The binder covers a mostly hydrophobic surface on a polyketide cyclase/dehydrase from Porphyromonas, made up of two loops, part of a helix and a neighbouring stretch of strand. The binder itself is a 68-residue miniprotein that meets this surface with two helices. All structures and binding outcomes here are computed, and none are measured.

Target sequence: MSDFRSKKVGIDTSCEAVFAKLSNLENLRSLAPLAESKGIEIKDITSDSCSLCVPKVGDIALSVEKRVPHSLIRLVGQTVLTSSLSIEIQLSSEEESSTGLVLLLDADIPFFARMMVEKPLKEGLDKVAEMLTKVQYT

Starting binder: NLSEDERRAARRQRAEDLREFRRLMERLAEKKKHRKAIERIVSEFAGTDDPEVMRELLEEARRILRND

Predicted structure:
Amino acid sequence: MSDFRSKKVGIDTSCEAVFAKLSNLENLRSLAPLAESKGIEIKDITSDSCSLCVPKVGDIALSVEKRVPHSLIRLVGQTVLTSSLSIEIQLSSEEESSTGLVLLLDADIPFFARMMVEKPLKEGLDKVAEMLTKVQYT
Amino acid sequence: NLSEDERRAARRQRAEDLREFRRLMERLAEKKKHRKAIERIVSEFAGTDDPEVMRELLEEARRILRND
């Protein structure tokens, strides 16, 4: 079992506003051009699901498993390498009206692939966290 | 293009190919001398949706195991 944490990113808006926006994955559609410029394709978007195509990793099918108001959104998923993958969007209240955001990725990566995908997964996770700061939260 | 039965059969075949892929890669990794081949095959397998290409990659992995 491997886990990866993104860098912590700051969003100049409340946890309530960030949670409201990110709870509906349709709101990620506006990031598609930015994601594509970084080599990541976002597709098949619904309010509860999407697919990400990440270099060297391939398609990651994701769906929302749990929403904890103002605090976290947990997604579960699968790839060609594993059917056991989760991503948590963790929100924390910072100084007045701001939010800290961390992504936690947990995946049961087979031994044969670990060295190949660990670095791309961590780098991708950091890129996604940074992209989430570009969402319009108001 | 494809009928519902054909789509269902294709999904079953893809699931079987994914299981076989993981099995073959684990066996290659046990030999500890095929790292480059594993990296290439995994990258190509993850990068294709074409079932024929997927099965060609499986056969390549089988050939490596047979000749080892």

At the start, the binder's first helix lies against the target's loop residues Val80, Leu81 and Phe112, and its Arg22 hydrogen bonds to the target backbone at Thr79 and Val80. The second helix also meets Phe112, along with the target's helical Met116. Each trial makes swaps in the best binder so far, which I call the parent sequence.

## Trial 1: positions 18 and 29

With phenylalanine in place of Leu18 and isoleucine in place of Ala29, predicted binding is reduced. In the parent, these first-helix residues rest on the target's Val80 and Phe112, respectively. The variant cannot be placed reliably, so its contacts are unknown. Both swaps add bulk and crowding is plausible, but neither can be singled out. The parent stays.

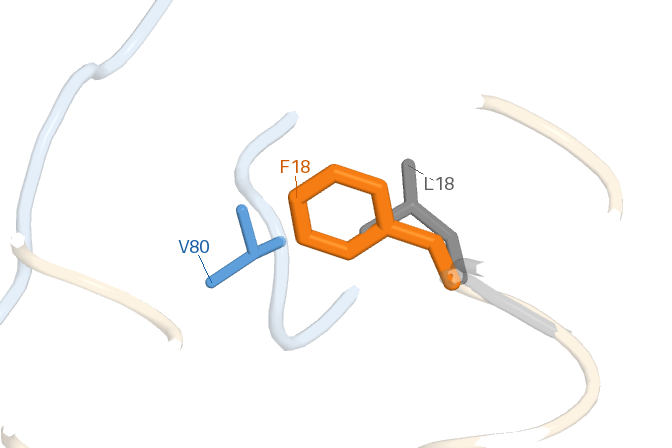
Phenylalanine in place of Leu18, overlaid on the parent's pose near target Val80, with the old side chain gray, the new one orange and the target blue. In every panel, a dashed line is a polar contact in that particular model; the description keeps to bonds found in a majority of the models.

## Trial 2: position 39

The way I see it, aspartate in place of Glu39 is a non-event for predicted binding. Glutamate on the second helix leans on the target's Met116, while the shorter aspartate only grazes it. That contact seems to matter little, and the swap is not kept.

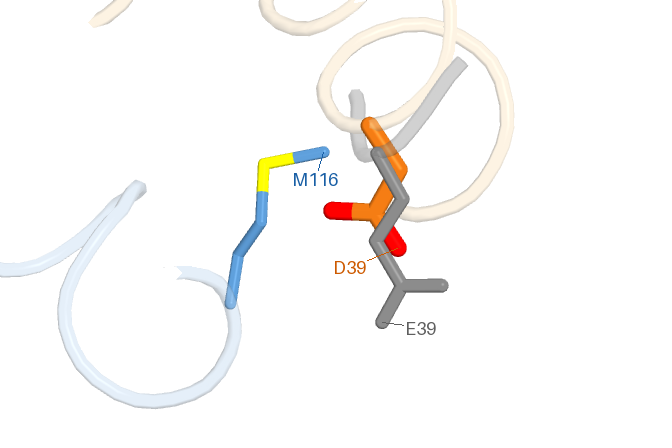
Aspartate in place of Glu39, with target Met116.

## Trial 3: positions 18 and 38

Our model suggests that alanine in place of Leu18, together with valine in place of Ile38, enhances recognition of the target. Both smaller residues keep their target partners, Val80 for the alanine and Phe112 for the second-helix valine. The binder's Ala29 also picks up the target's Phe111. Trimming may let the helices settle more comfortably, though the credit belongs to the pair. Both swaps enter the parent sequence.

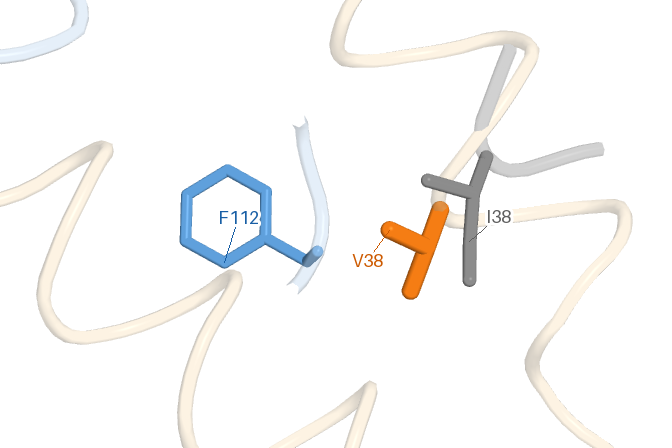
Valine in place of Ile38, with target Phe112.

## Trial 4: positions 22 and 25

The variant with tyrosine in place of Arg22 and phenylalanine in place of Met25 is predicted to bind far less tightly than the parent. On the first helix, arginine supplies the backbone hydrogen bonds and lies along target residues Val80 to Thr82, while methionine meets Phe112. No dependable pose emerges for the variant. Two rigid rings may fit poorly where flexible chains sat, and both are dropped.

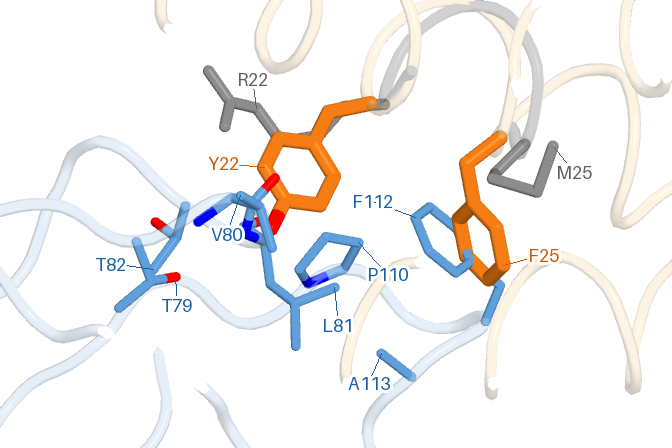
Tyrosine in place of Arg22 and phenylalanine in place of Met25, overlaid on the parent's pose near target Thr79 to Thr82 and Phe112.

## Trial 5: positions 21 and 49

Assuming the binder acquires methionine in place of Phe21 and glutamate in place of Asp49, the complex is expected to be less stable. The parent's first-helix Phe21 just brushes the target's Val80 and Leu81, and its loop residue Asp49 sits near the like-charged target Asp59. Glutamate retains that negative charge, but the variant's placement is too uncertain to explain the loss. Neither swap is kept.

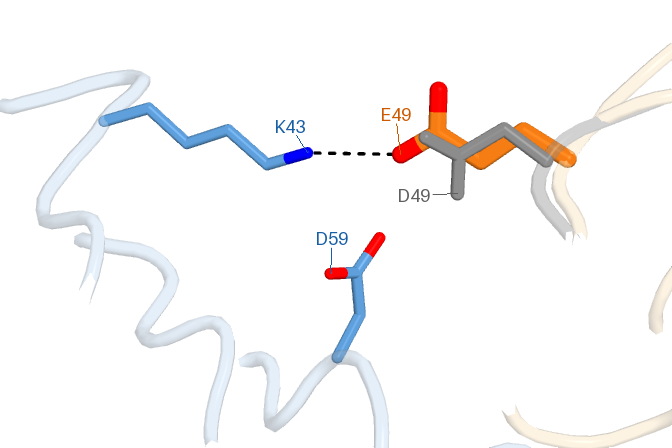
Glutamate in place of Asp49, with target Lys43 and Asp59.

## Trial 6: positions 45 and 49

With methionine in place of Phe45 and asparagine in place of Asp49, the binder likely ranks above the parent. Methionine preserves the second helix's contact with target Val80, which the binder's Phe21 now also meets properly. Neutral asparagine only skims the target's Lys43 and Asp59. Relief of charge repulsion and more adaptable packing are both reasonable explanations, and this trial cannot separate them. Both swaps carry forward.

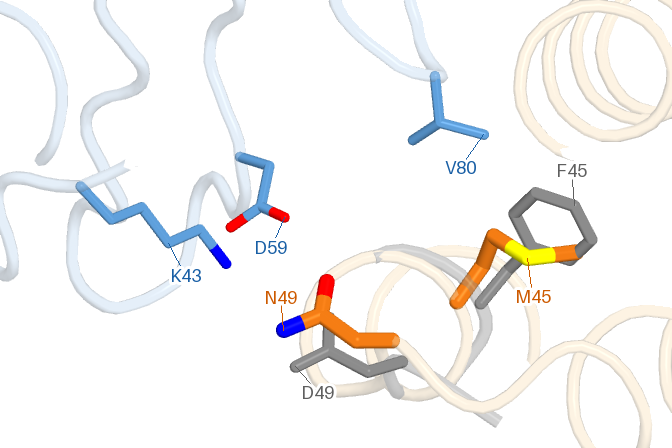
Asparagine in place of Asp49 and methionine in place of Phe45, with target Lys43, Asp59 and Val80.

## Trial 7: position 46

Following the introduction of valine in place of Ala46, predicted binding is greatly enhanced. From the second helix, alanine reaches only the target's strand residue Val57, whereas valine touches both Val57 and Leu81. Its two extra methyl groups probably fill a small hydrophobic gap between strand and loop. The gain comes even though the binder's Phe21 loses its packing against Val80. Valine joins the parent sequence.

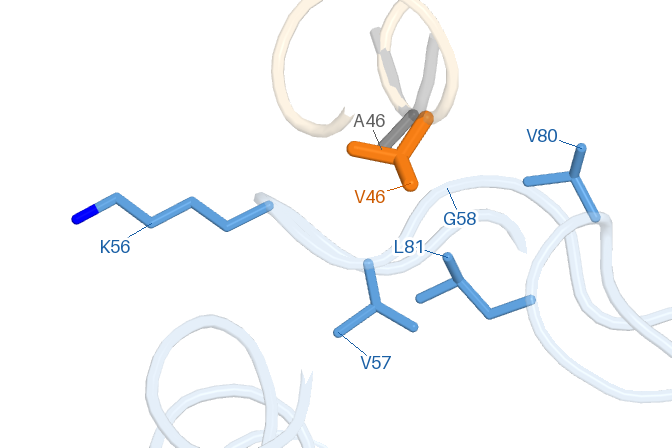
Valine in place of Ala46, with target Lys56 to Gly58, Val80 and Leu81.

## Trial 8: position 22

As I read it, tyrosine in place of Arg22, this time alone, is a large loss for predicted binding. Arginine's hydrogen bonds to the target's Thr79 and Val80 disappear, as does its packing on Leu81 and Thr82. The ring lies against the target's Pro110 and Phe112 instead. It seems a poor fit for this spot, and arginine stays.

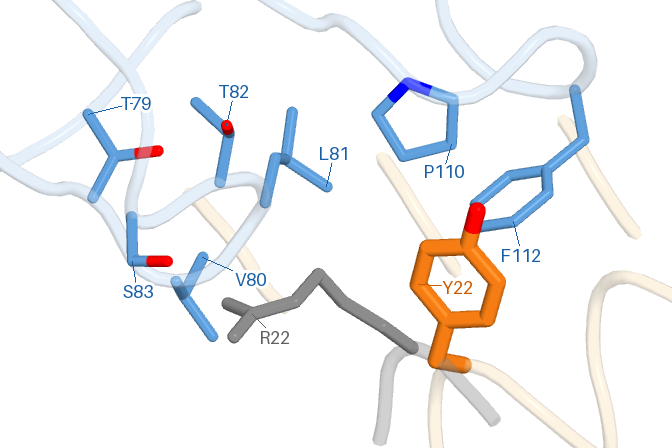
Tyrosine in place of Arg22, with target Thr79 to Ser83, Pro110 and Phe112.

## Trial 9: positions 22 and 42

Our model suggests that aspartate in place of Arg22, paired with isoleucine in place of Val42, severely hinders recognition of the target. No trustworthy pose is found. Aspartate can neither donate arginine's hydrogen bonds nor offer much nonpolar surface. Isoleucine might also crowd the second helix where valine meets the target's Phe112 and Met116. Either could be responsible, and both are discarded.

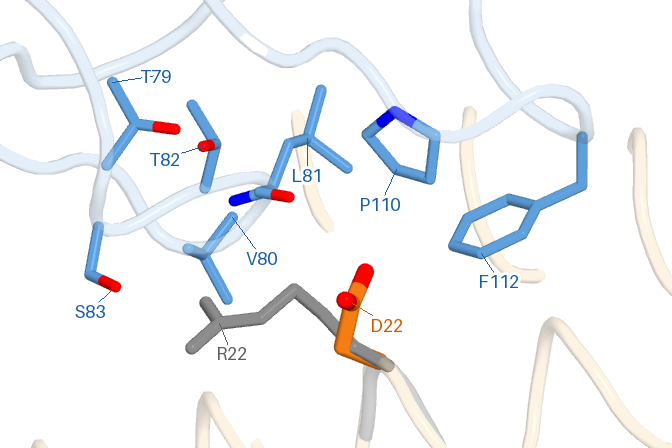
Aspartate in place of Arg22, overlaid on the parent's pose near target Thr79 to Ser83, Pro110 and Phe112.

## Trial 10: position 22

The variant with isoleucine in place of Arg22 is predicted to bind about as tightly as the parent. Isoleucine gives up the backbone hydrogen bonds but nestles against the target's Leu81, Pro110 and Phe112. Elsewhere, the binder's Asn49 gains a hydrogen bond to target Asp59.

Arginine's bonds are therefore replaceable, and losing them cannot be the whole explanation for tyrosine's result. My inference is that a compact aliphatic group fits here better than a ring. The parent keeps arginine.

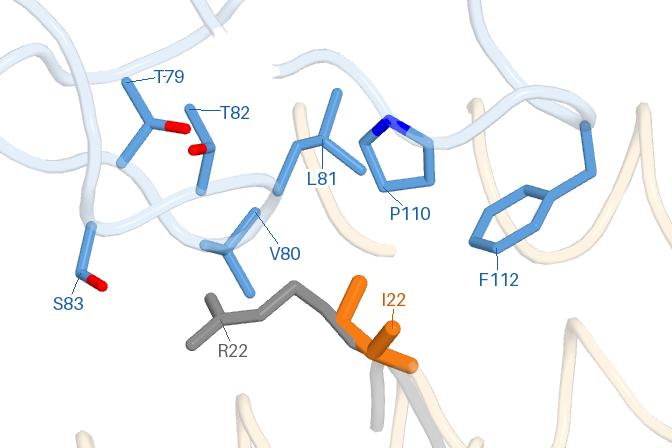
Isoleucine in place of Arg22, with target Thr79 to Ser83, Pro110 and Phe112.

## Trial 11: position 46

If the binder takes tyrosine in place of Val46, the complex is expected to be much less stable. Valine sits against the target's Val57 and Leu81, while the tyrosine variant has no reliable placement. Taken with the alanine result, this suggests a small pocket that alanine underfills and tyrosine overfills. Valine remains.

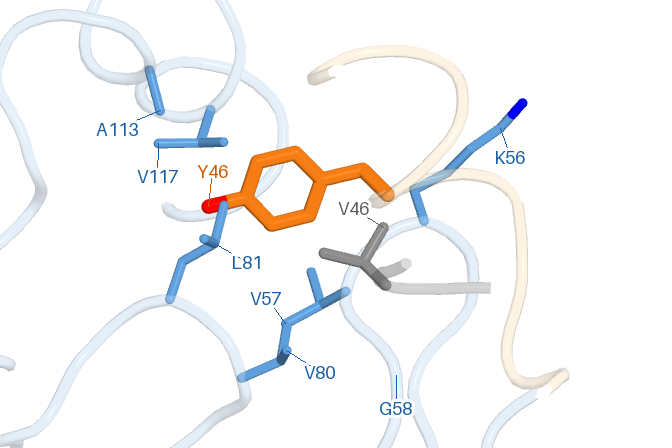
Tyrosine in place of Val46, overlaid on the parent's pose near target Val57, Leu81, Ala113 and Val117.

## Trial 12: positions 29 and 38

With glycine in place of Ala29 and alanine in place of Val38, the binder likely ranks far below the parent. Ala38 still reaches the target's Phe112, but Gly29 makes only glancing contact with Phe111 and Phe112. The binder's Glu26 loses Phe112, and its Arg22 loses the hydrogen bond to Val80.

New packing by binder Phe21 on Val80, and by Arg22 on Val80 and Ser83, does not compensate. The pair may leave too little side chain against the target's aromatic rings, and glycine tends to destabilize helices. Neither swap is kept.

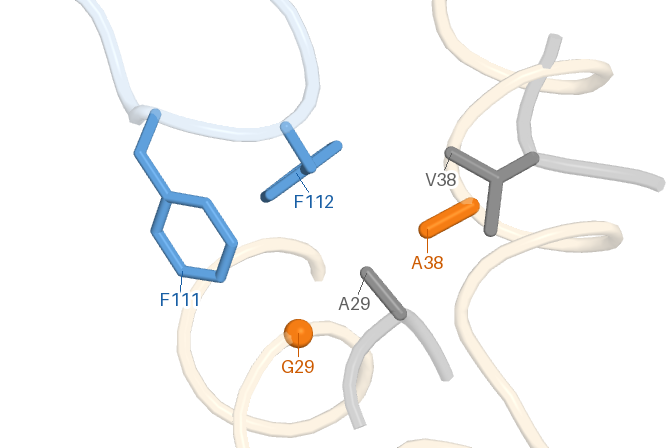
Glycine in place of Ala29 and alanine in place of Val38, with target Phe111 and Phe112.

## Trial 13: positions 22 and 49

Following a double swap, tyrosine in place of Arg22 and phenylalanine in place of Asn49, predicted binding is sharply reduced. Here tyrosine does hydrogen bond to the target backbone, at Val80, Leu81 and Thr82, and it touches Leu81, Pro110 and Phe112. Phenylalanine lies against target Asp59, an unpromising partner for a nonpolar ring.

The binder's Phe21 gains Phe112, but its Ala18 and Val38 lose Val80 and Phe112, respectively, hinting at a shifted fit. Tyrosine is already costly alone, so phenylalanine's share is unclear. The parent stands.

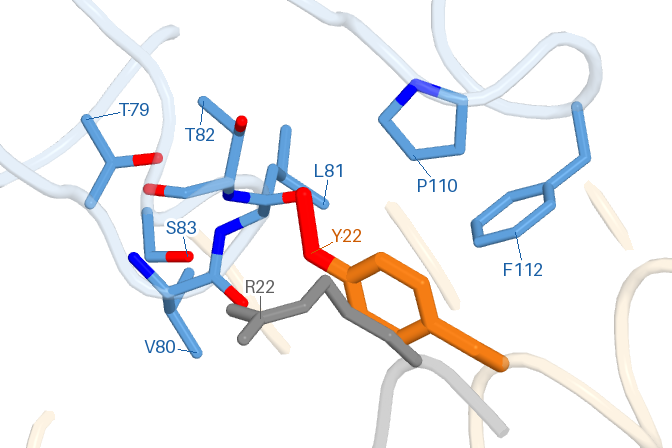
Tyrosine in place of Arg22, with target Thr79 to Ser83, Pro110 and Phe112.

## Trial 14: position 39

To my eye, aspartate in place of Glu39 in the current parent makes no real difference to predicted binding. This time aspartate keeps glutamate's contact with target Met116, yet the outcome matches the earlier trial in which it hardly reached. Glutamate stays.

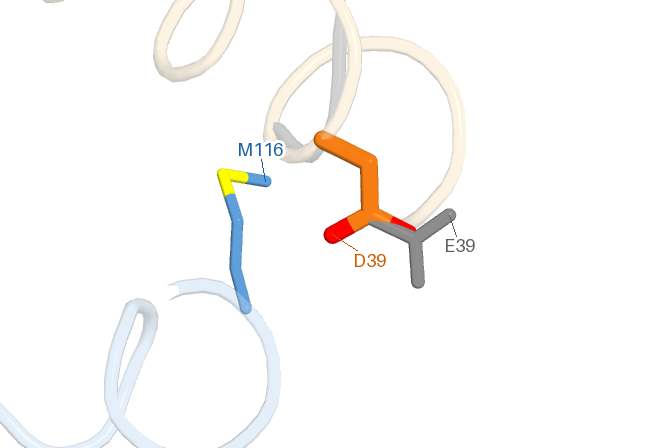
Aspartate in place of Glu39, with target Met116.

## Trial 15: position 39

Our model suggests that threonine in place of Glu39 does not appreciably affect recognition of the target. Threonine removes the charge and loosens the contact with target Met116 to a light touch. Neither feature appears important, and the parent is unchanged.

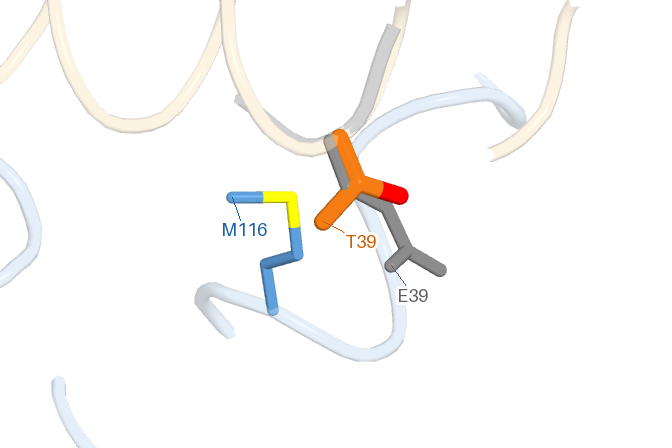
Threonine in place of Glu39, with target Met116.

## Trial 16: positions 18 and 39

The variant with serine in place of Ala18 and lysine in place of Glu39 is predicted to bind about as well as the parent. Serine, close to alanine in size, holds the contact with target Val80. Lysine scarcely reaches Met116, and the tolerated charge reversal fits a peripheral role for position 39. Neither swap is adopted.

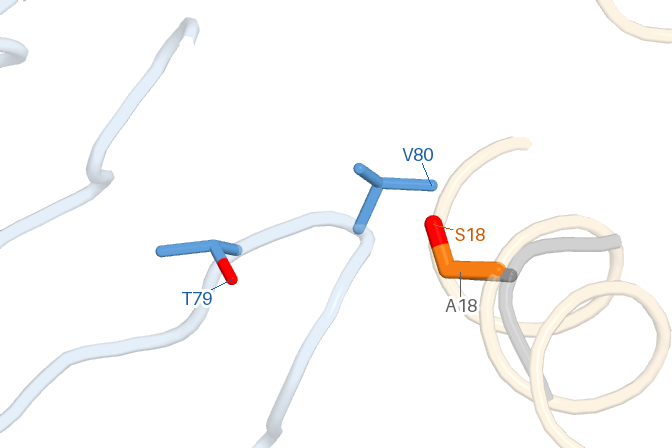
Serine in place of Ala18, with target Thr79 and Val80.

## What the predictions favor

The best design is the one from trial 7, carrying Ala18, Val38, Met45, Val46 and Asn49. It has a confidently modelled interface and is predicted to bind far better than the starting binder.

Final sequence: NLSEDERRAARRQRAEDAREFRRLMERLAEKKKHRKAVERIVSEMVGTNDPEVMRELLEEARRILRND

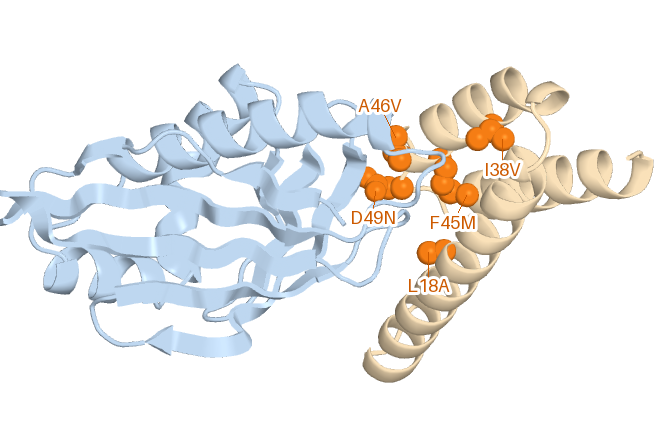
The whole final complex, with the target pale blue, the binder pale orange and side chains that differ from the start as orange spheres.

The predictions favor modestly sized nonpolar side chains against this target. The clearest case is valine at binder position 46, spanning the target's Val57 and Leu81. Binder Met25, Glu26, Ala29, Val38 and Val42 cover the target's Phe111, Phe112 and Met116, while a small residue at 18 and methionine at 45 meet Val80. Neutral asparagine at 49 avoids a like charge beside target Asp59. The preferences at 18, 38, 45 and 49 rest on paired swaps, so they are less certain.

Binder position 22 accepts either arginine, which bonds to the target's loop backbone, or isoleucine, which packs against nearby hydrophobic residues. Position 39 tolerates acidic, neutral polar and basic side chains. The predictions argue most clearly against tyrosine at 22 or 46, and against shrinking 29 and 38 together to glycine and alanine.